# Editing a nanobody against Legionella PraB

The target is PraB, the protein activator of alkane oxidation from Legionella, or possibly one domain of it: MLKKMIMATLCMINLSAYANEDLSCTVEVAVATPPVQFNQNVAFNVTNEFGLSKSLTMFGGKTPQFIDRLPCSPAPLTISATVYSIPTLFQGPAIGQCVLKAGPVILNGSGNSVSVVFPYDFNCPF

The starting nanobody, numbered sequentially rather than by an antibody scheme: QVQLVESGGGLVQAGGSLRLSCAASGSISSFNPMGWYRQAPGKQRELVAAILTRGSTLYADSVKGRFTISRDNAKNTVYLQMNSLKPGDTAVYYCNLLQLRDGTQSDYWGQGTQVTVSS

A model of the two together, with the target as the first chain:
């Protein structure tokens, strides 16, 4: 049994090298324009409780995009959208932050994805 | 490389219908939202309708209830059924395909097809 445990430990070491994070999961994002205006940005954020934070900002009129290279794991993803008014080249203060109506999302299987559309899939308190 | 070919545009009286088609060819990834955009003279190109990779759809408010986007994945073809057409729908309609491939996101656009709605 010790020899099997040593072999299992070597397999776990190999599984650690083998268990490189699966980063094949994605969030497909879209901005409906209208009602989003061409002079507005929507910053999508994908976060989890383990420090993942990835974002993508889209001007009004942009075609659908992907937030890719997300870990495939049972950790729930929080997807939020922050709306900014842009009277200048620099992003001004946020108009507000919206959260996904469906709540946290789990992308656990390899290559899993979800599609979200701002504003239709989001609750905006403003 | 992807090529998009639109068809189905033309001249139609207000209240009429048209169906646009956009056939995509080439090497198409499995992450490939498609949509219809339109541009009238002197205006910015605007979204009309899109169908996302997993089948979710979105529409511009001005076309909701009148236009329907659909997709035949086997043919890599997206359609726009346009009913109850109004003179304000007059524009060049462009098909778009965006794909994610090996960490790269690339937009492909068709040549455009003219839709003219007479009063």
């Amino acid at each position: 049994m010790l020899k099997k445990m040593i072999m299992a430990t070597l397999c776990m070491i190999n599984l650690s090298a083998y268990a490189n994070e699966d980063l094949s999961c994605t969030v497909e994002v879209a901005v409906a324009t209208p009602p989003v205006q061409f002079n507005q940005n929507v910053a999508f954020n994908v976060t989890n409780e383990f420090g993942l934070s990835k974002s993508l900002t889209m001007f009004g009129g942009k075609t659908p995009q992907f937030i890719d290279r997300l870990p495939c794991s049972p950790a729930p993803l929080t997807i939020s959208a922050t709306v900014y008014s842009i009277p200048t080249l620099f992003q001004g203060p946020a108009i507000g932050q919206c959260v996904l109506k469906a709540g946290p999302v789990i992308l656990n299987g390899s290559g899993n994805s979800v599609s979200v559309v701002f504003p239709y899939d989001f609750n905006c308190p403003f | 490389q992807v090529q998009l070919v639109e068809s189905g545009g033309g001249l139609v009286q207000a209240g009429g219908s048209l169906r646009l088609s956009c056939a995509a060819s080439g090497s198409i990834s499995s992450f490939n939202p498609m949509g219809w955009y339109r541009q009238a003279p002197g205006k910015q190109r605007e979204l009309v309708a899109a169908i996302l990779t997993r089948g979710s759809t979105l529409y511009a408010d001005s076309v909701k209830g009148r236009f329907t986007i659909s997709r035949d994945n086997a043919k890599n073809t997206v359609y726009l059924q346009m009913n109850s057409l109004k003179p304000g729908d007059t524009a060049v309609y462009y098909c778009n395909l965006l794909q994610l491939r090996d960490g790269t996101q690339s937009d492909y656009w068709g040549q455009g097809t003219q839709v003219t709605v007479s009063s």

All structures and binding effects here are computed estimates that only experiments could confirm.

## The loops around the target's Phe66 and Glu28

Step 1 paired F31Q in CDR1 with L100W in CDR3, and as a result predicted affinity decreased. The binder's Phe31 had rested against the target's Phe66, whereas the polar glutamine found no lasting partner. Trp100 kept leucine's contacts with the target's Phe66 and Asp68 and also reached Thr26, but the binder's Asn96 lost touch with the target's Thr63. Either edit could have been responsible.

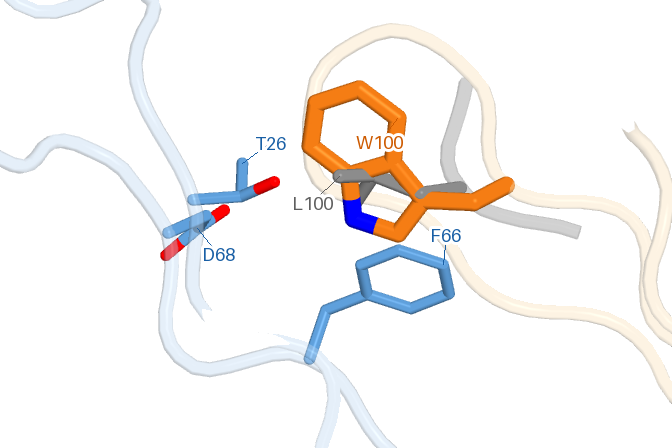
L100W beside the target's Thr26, Phe66 and Asp68, with the old side chain in gray, the new one in orange and target residues in blue. Throughout, dashed lines are the polar contacts of just the one model drawn; only those that persist from model to model count as bonds in the text.

Step 2 returned to the starting design with L100W and Q105F, and modelled binding went down sharply. The binder's Gln105 had lain against the target's Phe66 and hydrogen-bonded to its backbone, which a phenylalanine side chain cannot do. Two bulky rings may also have crowded this patch, though the variant had no reliable placement in which to check.

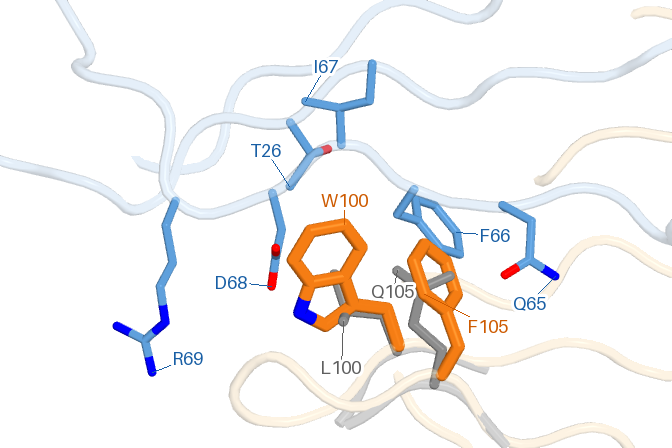
Q105F and L100W laid onto the earlier pose, near the target's Gln65, Phe66 and Asp68.

In step 3, predicted affinity for the P33I and T53N variant fell steeply. The binder's Pro33, in CDR1, had nestled against the target's Glu28, Pro64 and Phe66, while Thr53, in CDR2, hydrogen-bonded to Glu28 through both backbone and side chain. Both replacements are larger and may have fitted poorly, but the resulting complex was too uncertain to say.

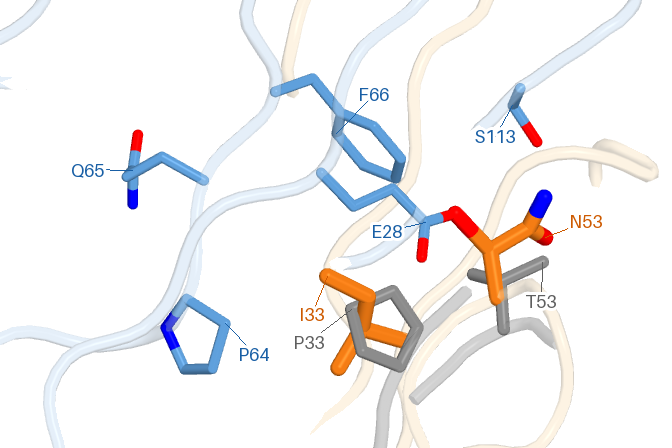
P33I and T53N near the target's Glu28, Pro64 and Phe66.

Step 4 combined Y59E and L100F, and the expected grip on the target loosened greatly. The binder's Tyr59, in CDR2, had only grazed the target's Tyr120. The variant had no dependable pose, and the new negative charge was as plausible a cause as the ring at position 100. Still, every design with an aromatic residue there had now fared worse.

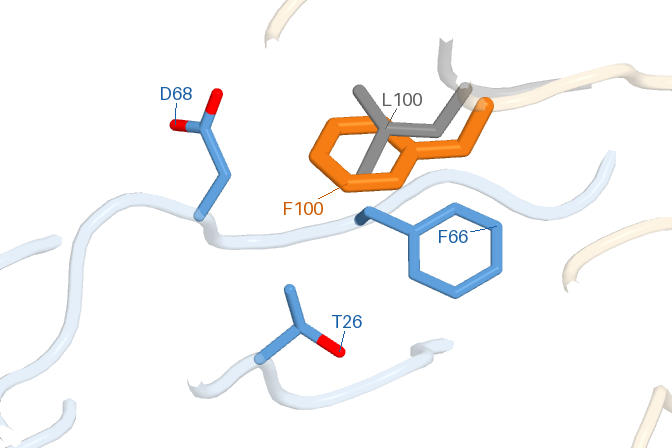
L100F beside the target's Thr26, Phe66 and Asp68.

Predicted affinity following L52Q, in step 5, turned out far lower. The binder's Leu52, in CDR2, had sat among the target's Glu28, Ala30, Pro64 and Ser115. With glutamine, no convincing complex emerged. A polar amide probably gains too little here to pay for shedding its water.

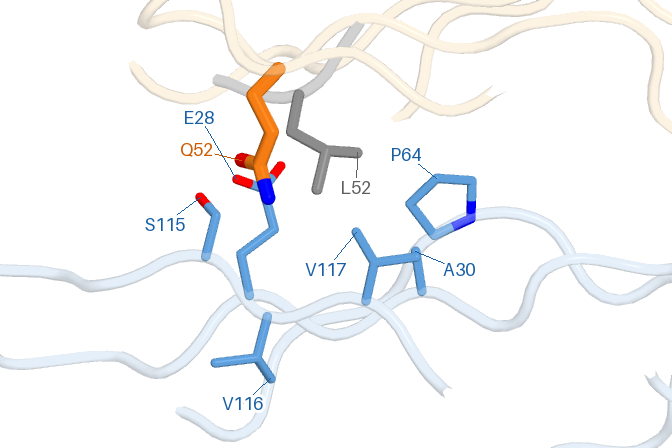
L52Q laid onto the earlier pose, among the target's Glu28, Ala30, Pro64 and Ser115.

## CDR3 along the target's Lys62 to Phe66

Step 6 made the single edit Q105N, and computed affinity increased. The binder's Asn105 preserved both the packing against the target's Phe66 and the hydrogen bond to its backbone, and added contact with Gln65. Elsewhere, the binder's Arg54 left the target's Ser113. Asparagine offers the same amide on a shorter arm, which may have made for a snugger fit. This became the best design so far.

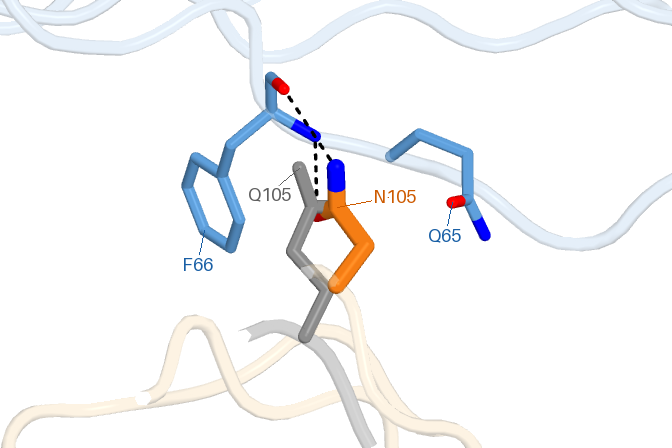
Q105N beside the target's Gln65 and Phe66.

Step 7 added N96H and D107N, and modelled binding dropped a long way. The binder's His96 touched the target's Thr63 just as asparagine had. Asn107 still hydrogen-bonded to Thr63, but lost aspartate's packing there and its salt bridge with the target's Lys62. Removing that charge is a reasonable suspect, although the histidine and several contact shifts elsewhere clouded the picture.

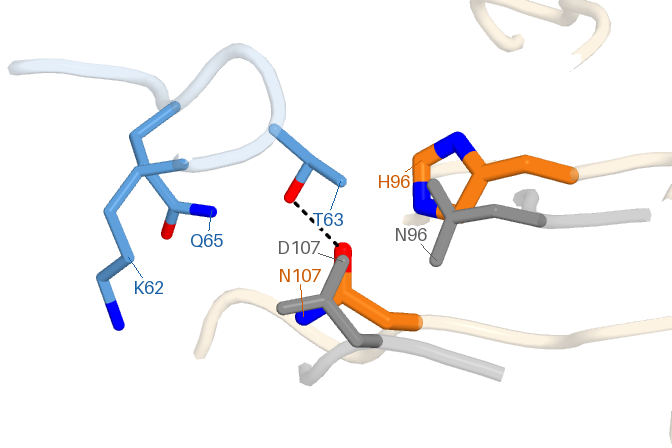
D107N and N96H near the target's Lys62, Thr63 and Gln65.

## The CDR2 face and CDR3 neighbors

In step 8, predicted affinity for the T53L variant went down heavily. Leucine removed the binder hydroxyl that had bonded to the target's Glu28, and the binding position became uncertain. Since polar asparagine had also appeared in a much weaker design, threonine's compact shape may matter more than polarity alone.

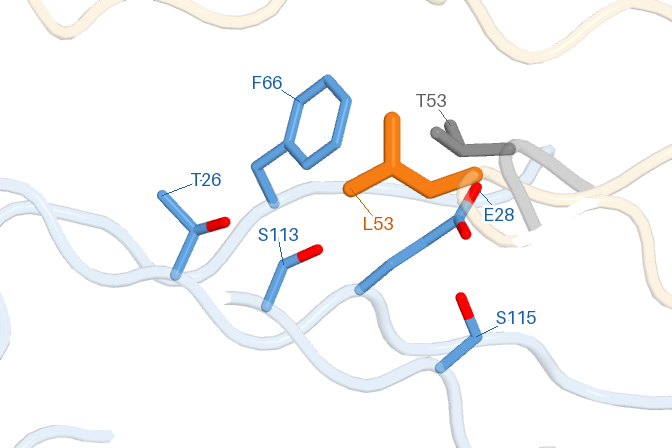
T53L near the target's Thr26, Glu28, Phe66 and Ser115.

With L58M and D107N in step 9, the modelled grip slackened severely. The binder's Leu58 had leaned on the target's Ala32, and methionine is similarly greasy but more flexible. No trustworthy pose showed its effect. D107N again removed the charge facing the target's Lys62, though again it was not tested alone.

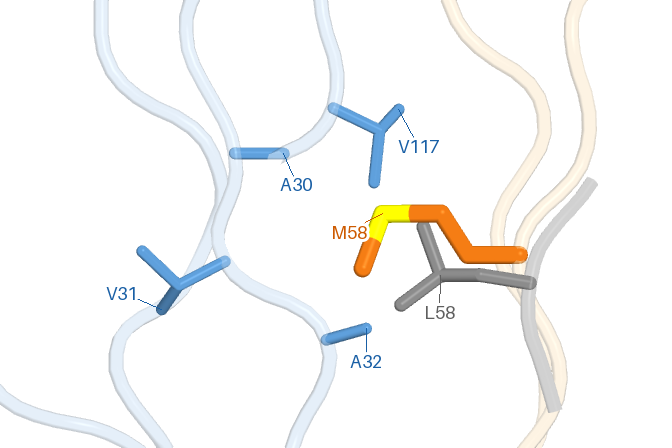
L58M beside the target's Ala30, Ala32 and Val117.

Expected affinity following step 10's L58Y and G103A turned out much lower. Tyrosine put a broad ring where the binder's leucine had met the target's small Ala32. Gly103, in CDR3, had only brushed the target's Asp68, but replacing glycine can restrict how a loop turns. The variant could not be placed with confidence, leaving both explanations open.

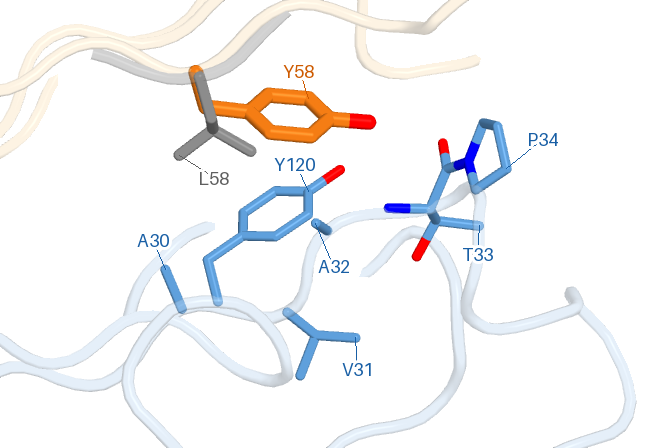
L58Y laid onto the earlier pose, near the target's Ala30, Ala32 and Tyr120.

Step 11 tried N105Y, and predicted affinity decreased dramatically as a result. The binder gave up the amide that had fitted against the target's Gln65 and Phe66, and no clear binding arrangement remained. Together with the earlier phenylalanine, this suggested that position 105 has little room for a ring.

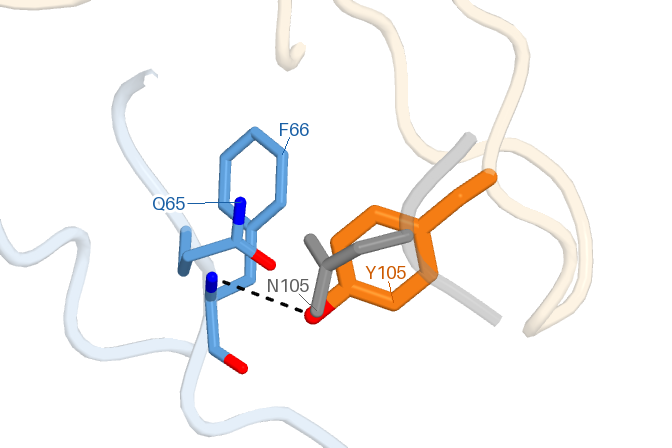
N105Y beside the target's Gln65 and Phe66.

Step 12 introduced L52H, and computed binding went down steeply. In the best design so far, the binder's Leu52 lay against the target's Glu28, Ala30 and Pro64. Histidine, flat and polar, yielded only a doubtful complex, perhaps because it could not match leucine's branched, nonpolar surface.

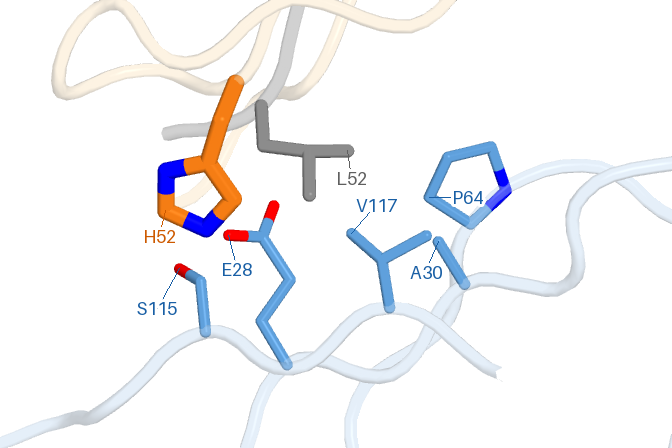
L52H laid onto the earlier pose, among the target's Glu28, Ala30 and Pro64.

In step 13, predicted affinity for the L52K variant also plunged. Lysine might in principle pair with the target's Glu28, but no credible pose supported that. Glutamine, histidine and lysine had each been tried alone at the binder's position 52, and all pointed to a need for hydrophobic packing.

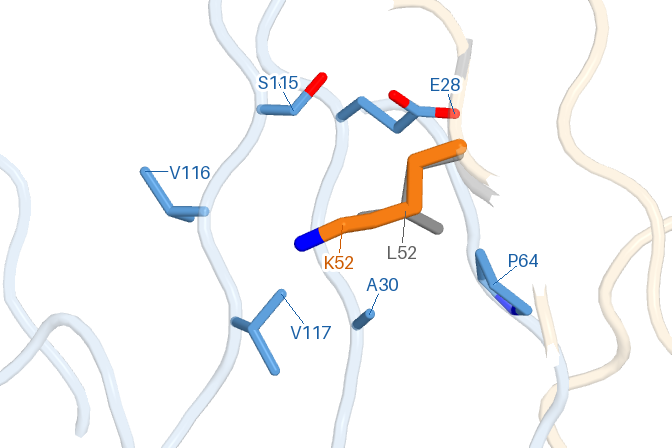
L52K laid onto the earlier pose, among the target's Glu28, Ala30, Pro64 and Ser115.

## CDR1, CDR3 and the edges of the Phe66 patch

Step 14 brought F31K and L98N, and the predicted grip tightened. The binder's Phe31 no longer had a stable contact by this point, whereas Lys31 lay against the target's Phe66 and Ser113 and hydrogen-bonded to the backbone of Gly111. Lysine's reach may explain why it found partners where glutamine had not.

In CDR3, Asn98 only skimmed the target's Gln65 and Phe66, where leucine had packed, while the binder's Asp107 gained a hydrogen bond to Gln65. The two edits could not be credited separately, and both were carried forward.

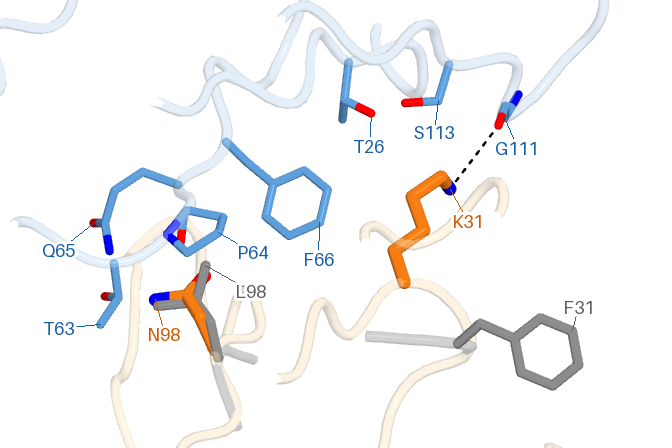
L98N and F31K near the target's Gln65, Phe66, Gly111 and Ser113.

Modelled affinity following P33R and G103R, in step 15, turned out far lower. Long, charged arginines replaced the binder's compact proline beside the target's Glu28 and its glycine near Asp68. The charges looked complementary, yet the variant found no reliable position. Bulk at either site may have outweighed any attraction.

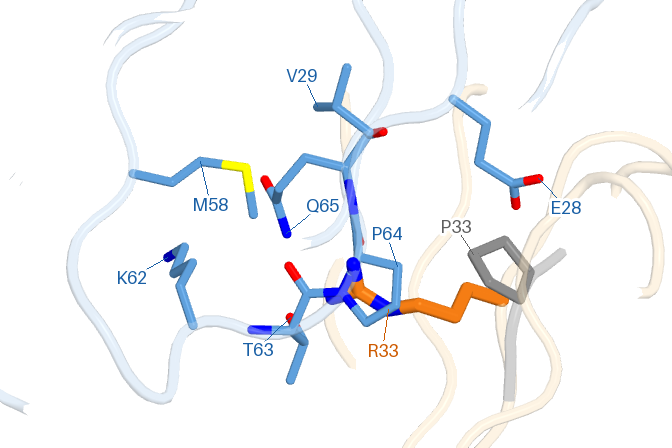
P33R laid onto the earlier pose, near the target's Glu28, Thr63 and Pro64.

As a result of L100K in step 16, expected affinity decreased sharply. The binder's Lys100 kept contact with the target's Phe66 and Asp68 and even formed a salt bridge with Asp68. Its neighbor Asn105 traded packing on the target's Phe66 for a hydrogen bond to Gln65. These contacts do not readily explain so large a loss, and they show that a new salt bridge is no guarantee of a gain.

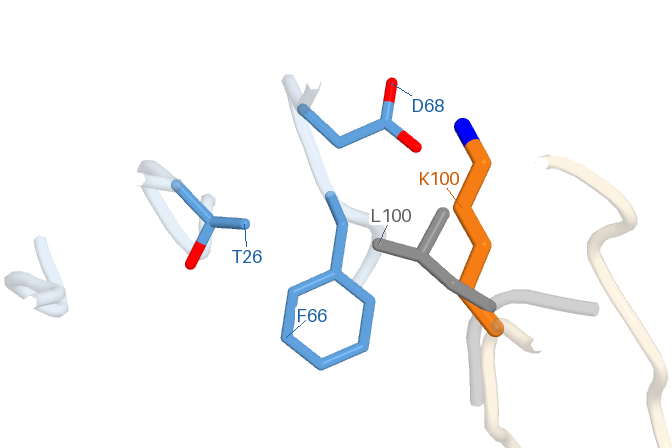
L100K beside the target's Thr26, Phe66 and Asp68.

Step 17 paired R54F with N105L, and predicted binding stayed about where it was. In CDR2, Phe54 touched the target's Ser113, where arginine had touched Val114. Leu105 still met the target's Phe66 but lost the backbone hydrogen bond and the contact with Gln65.

Elsewhere, the binder's Leu58 gained contact with the target's Ala30 and Ala32, and the target's Thr63 exchanged the binder's Asp107 for Asn98 as a partner. Gains and losses may have cancelled, and neither edit was kept.

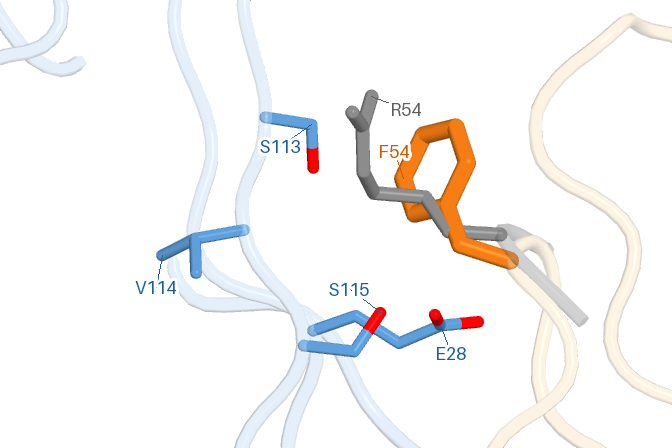
R54F near the target's Ser113, Val114 and Ser115.

In step 18, predicted affinity for the P33S and L100V variant went up. The binder's Ser33 replaced proline's packing with a hydrogen bond to the target's Glu28, while Thr53 lost its side-chain bond to that glutamate and rested against it instead. Val100 covered the target's Phe66 and Asp68 with less bulk than leucine.

The binder's Lys31 also gained hydrogen bonds to the target's Thr26 and the backbone of Ser24, though Leu52 lost contact with the target's Ala30. Smaller side chains may have let the loops settle, but neither edit was isolated. Both were kept.

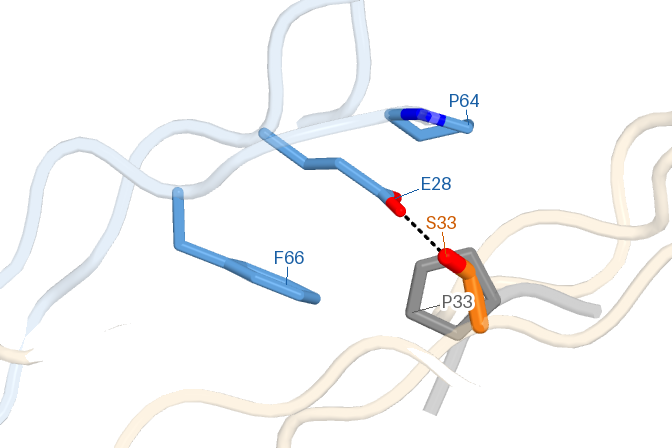
P33S beside the target's Glu28, Pro64 and Phe66.

## What PraB wants from a binder

The best design overall carried F31K, P33S, L98N, L100V and Q105N. It was predicted to bind far better than the start, with a confidently modelled interface.

Its sequence: QVQLVESGGGLVQAGGSLRLSCAASGSISSKNSMGWYRQAPGKQRELVAAILTRGSTLYADSVKGRFTISRDNAKNTVYLQMNSLKPGDTAVYYCNLNQVRDGTNSDYWGQGTQVTVSS

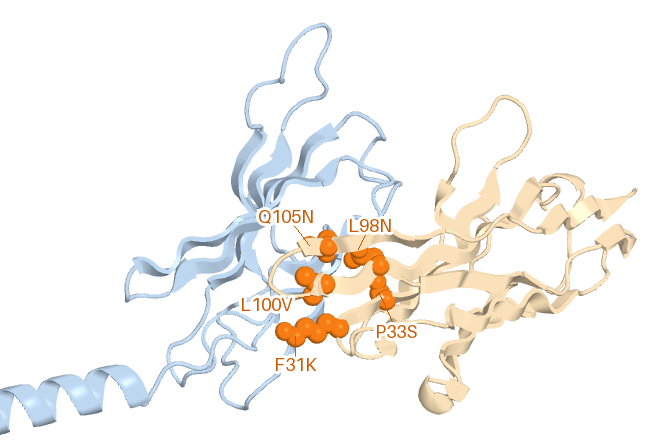
The whole final complex, with the target in pale blue, the binder in pale orange and side chains that differ from the start as orange spheres.

The predictions favor a binder that follows the target's Lys62 to Asp68 stretch with modestly sized side chains. Asn105 fits against the target's Gln65 and Phe66 and bonds to the backbone, and it was the only edit to bring a predicted gain alone. Val100 covers the target's Phe66 and Asp68, Asn98 bonds to the backbone of Pro64, and Gly103 uses its own backbone to bond to Asp68. An acidic residue at 107 appears to suit the target's Lys62, while the binder's Asn96 and framework residues Tyr37 and Trp109 surround the target's Thr63.

Around the target's Glu28, the predictions favor hydrophobic Leu52 flanked by small residues, Ser33 and Thr53. Farther out, the long, polar Lys31 reaches the target's Ser24 and Thr26, and Leu58 rests on the target's Val117 and Tyr120.

They disfavor polar or charged residues at binder position 52, leucine at 53, lysine at 100 and aromatic rings at 105. Rings at 100, larger residues at 33, replacements at 58 or 103 and loss of the charge at 107 also look risky, though those edits were only tried in pairs.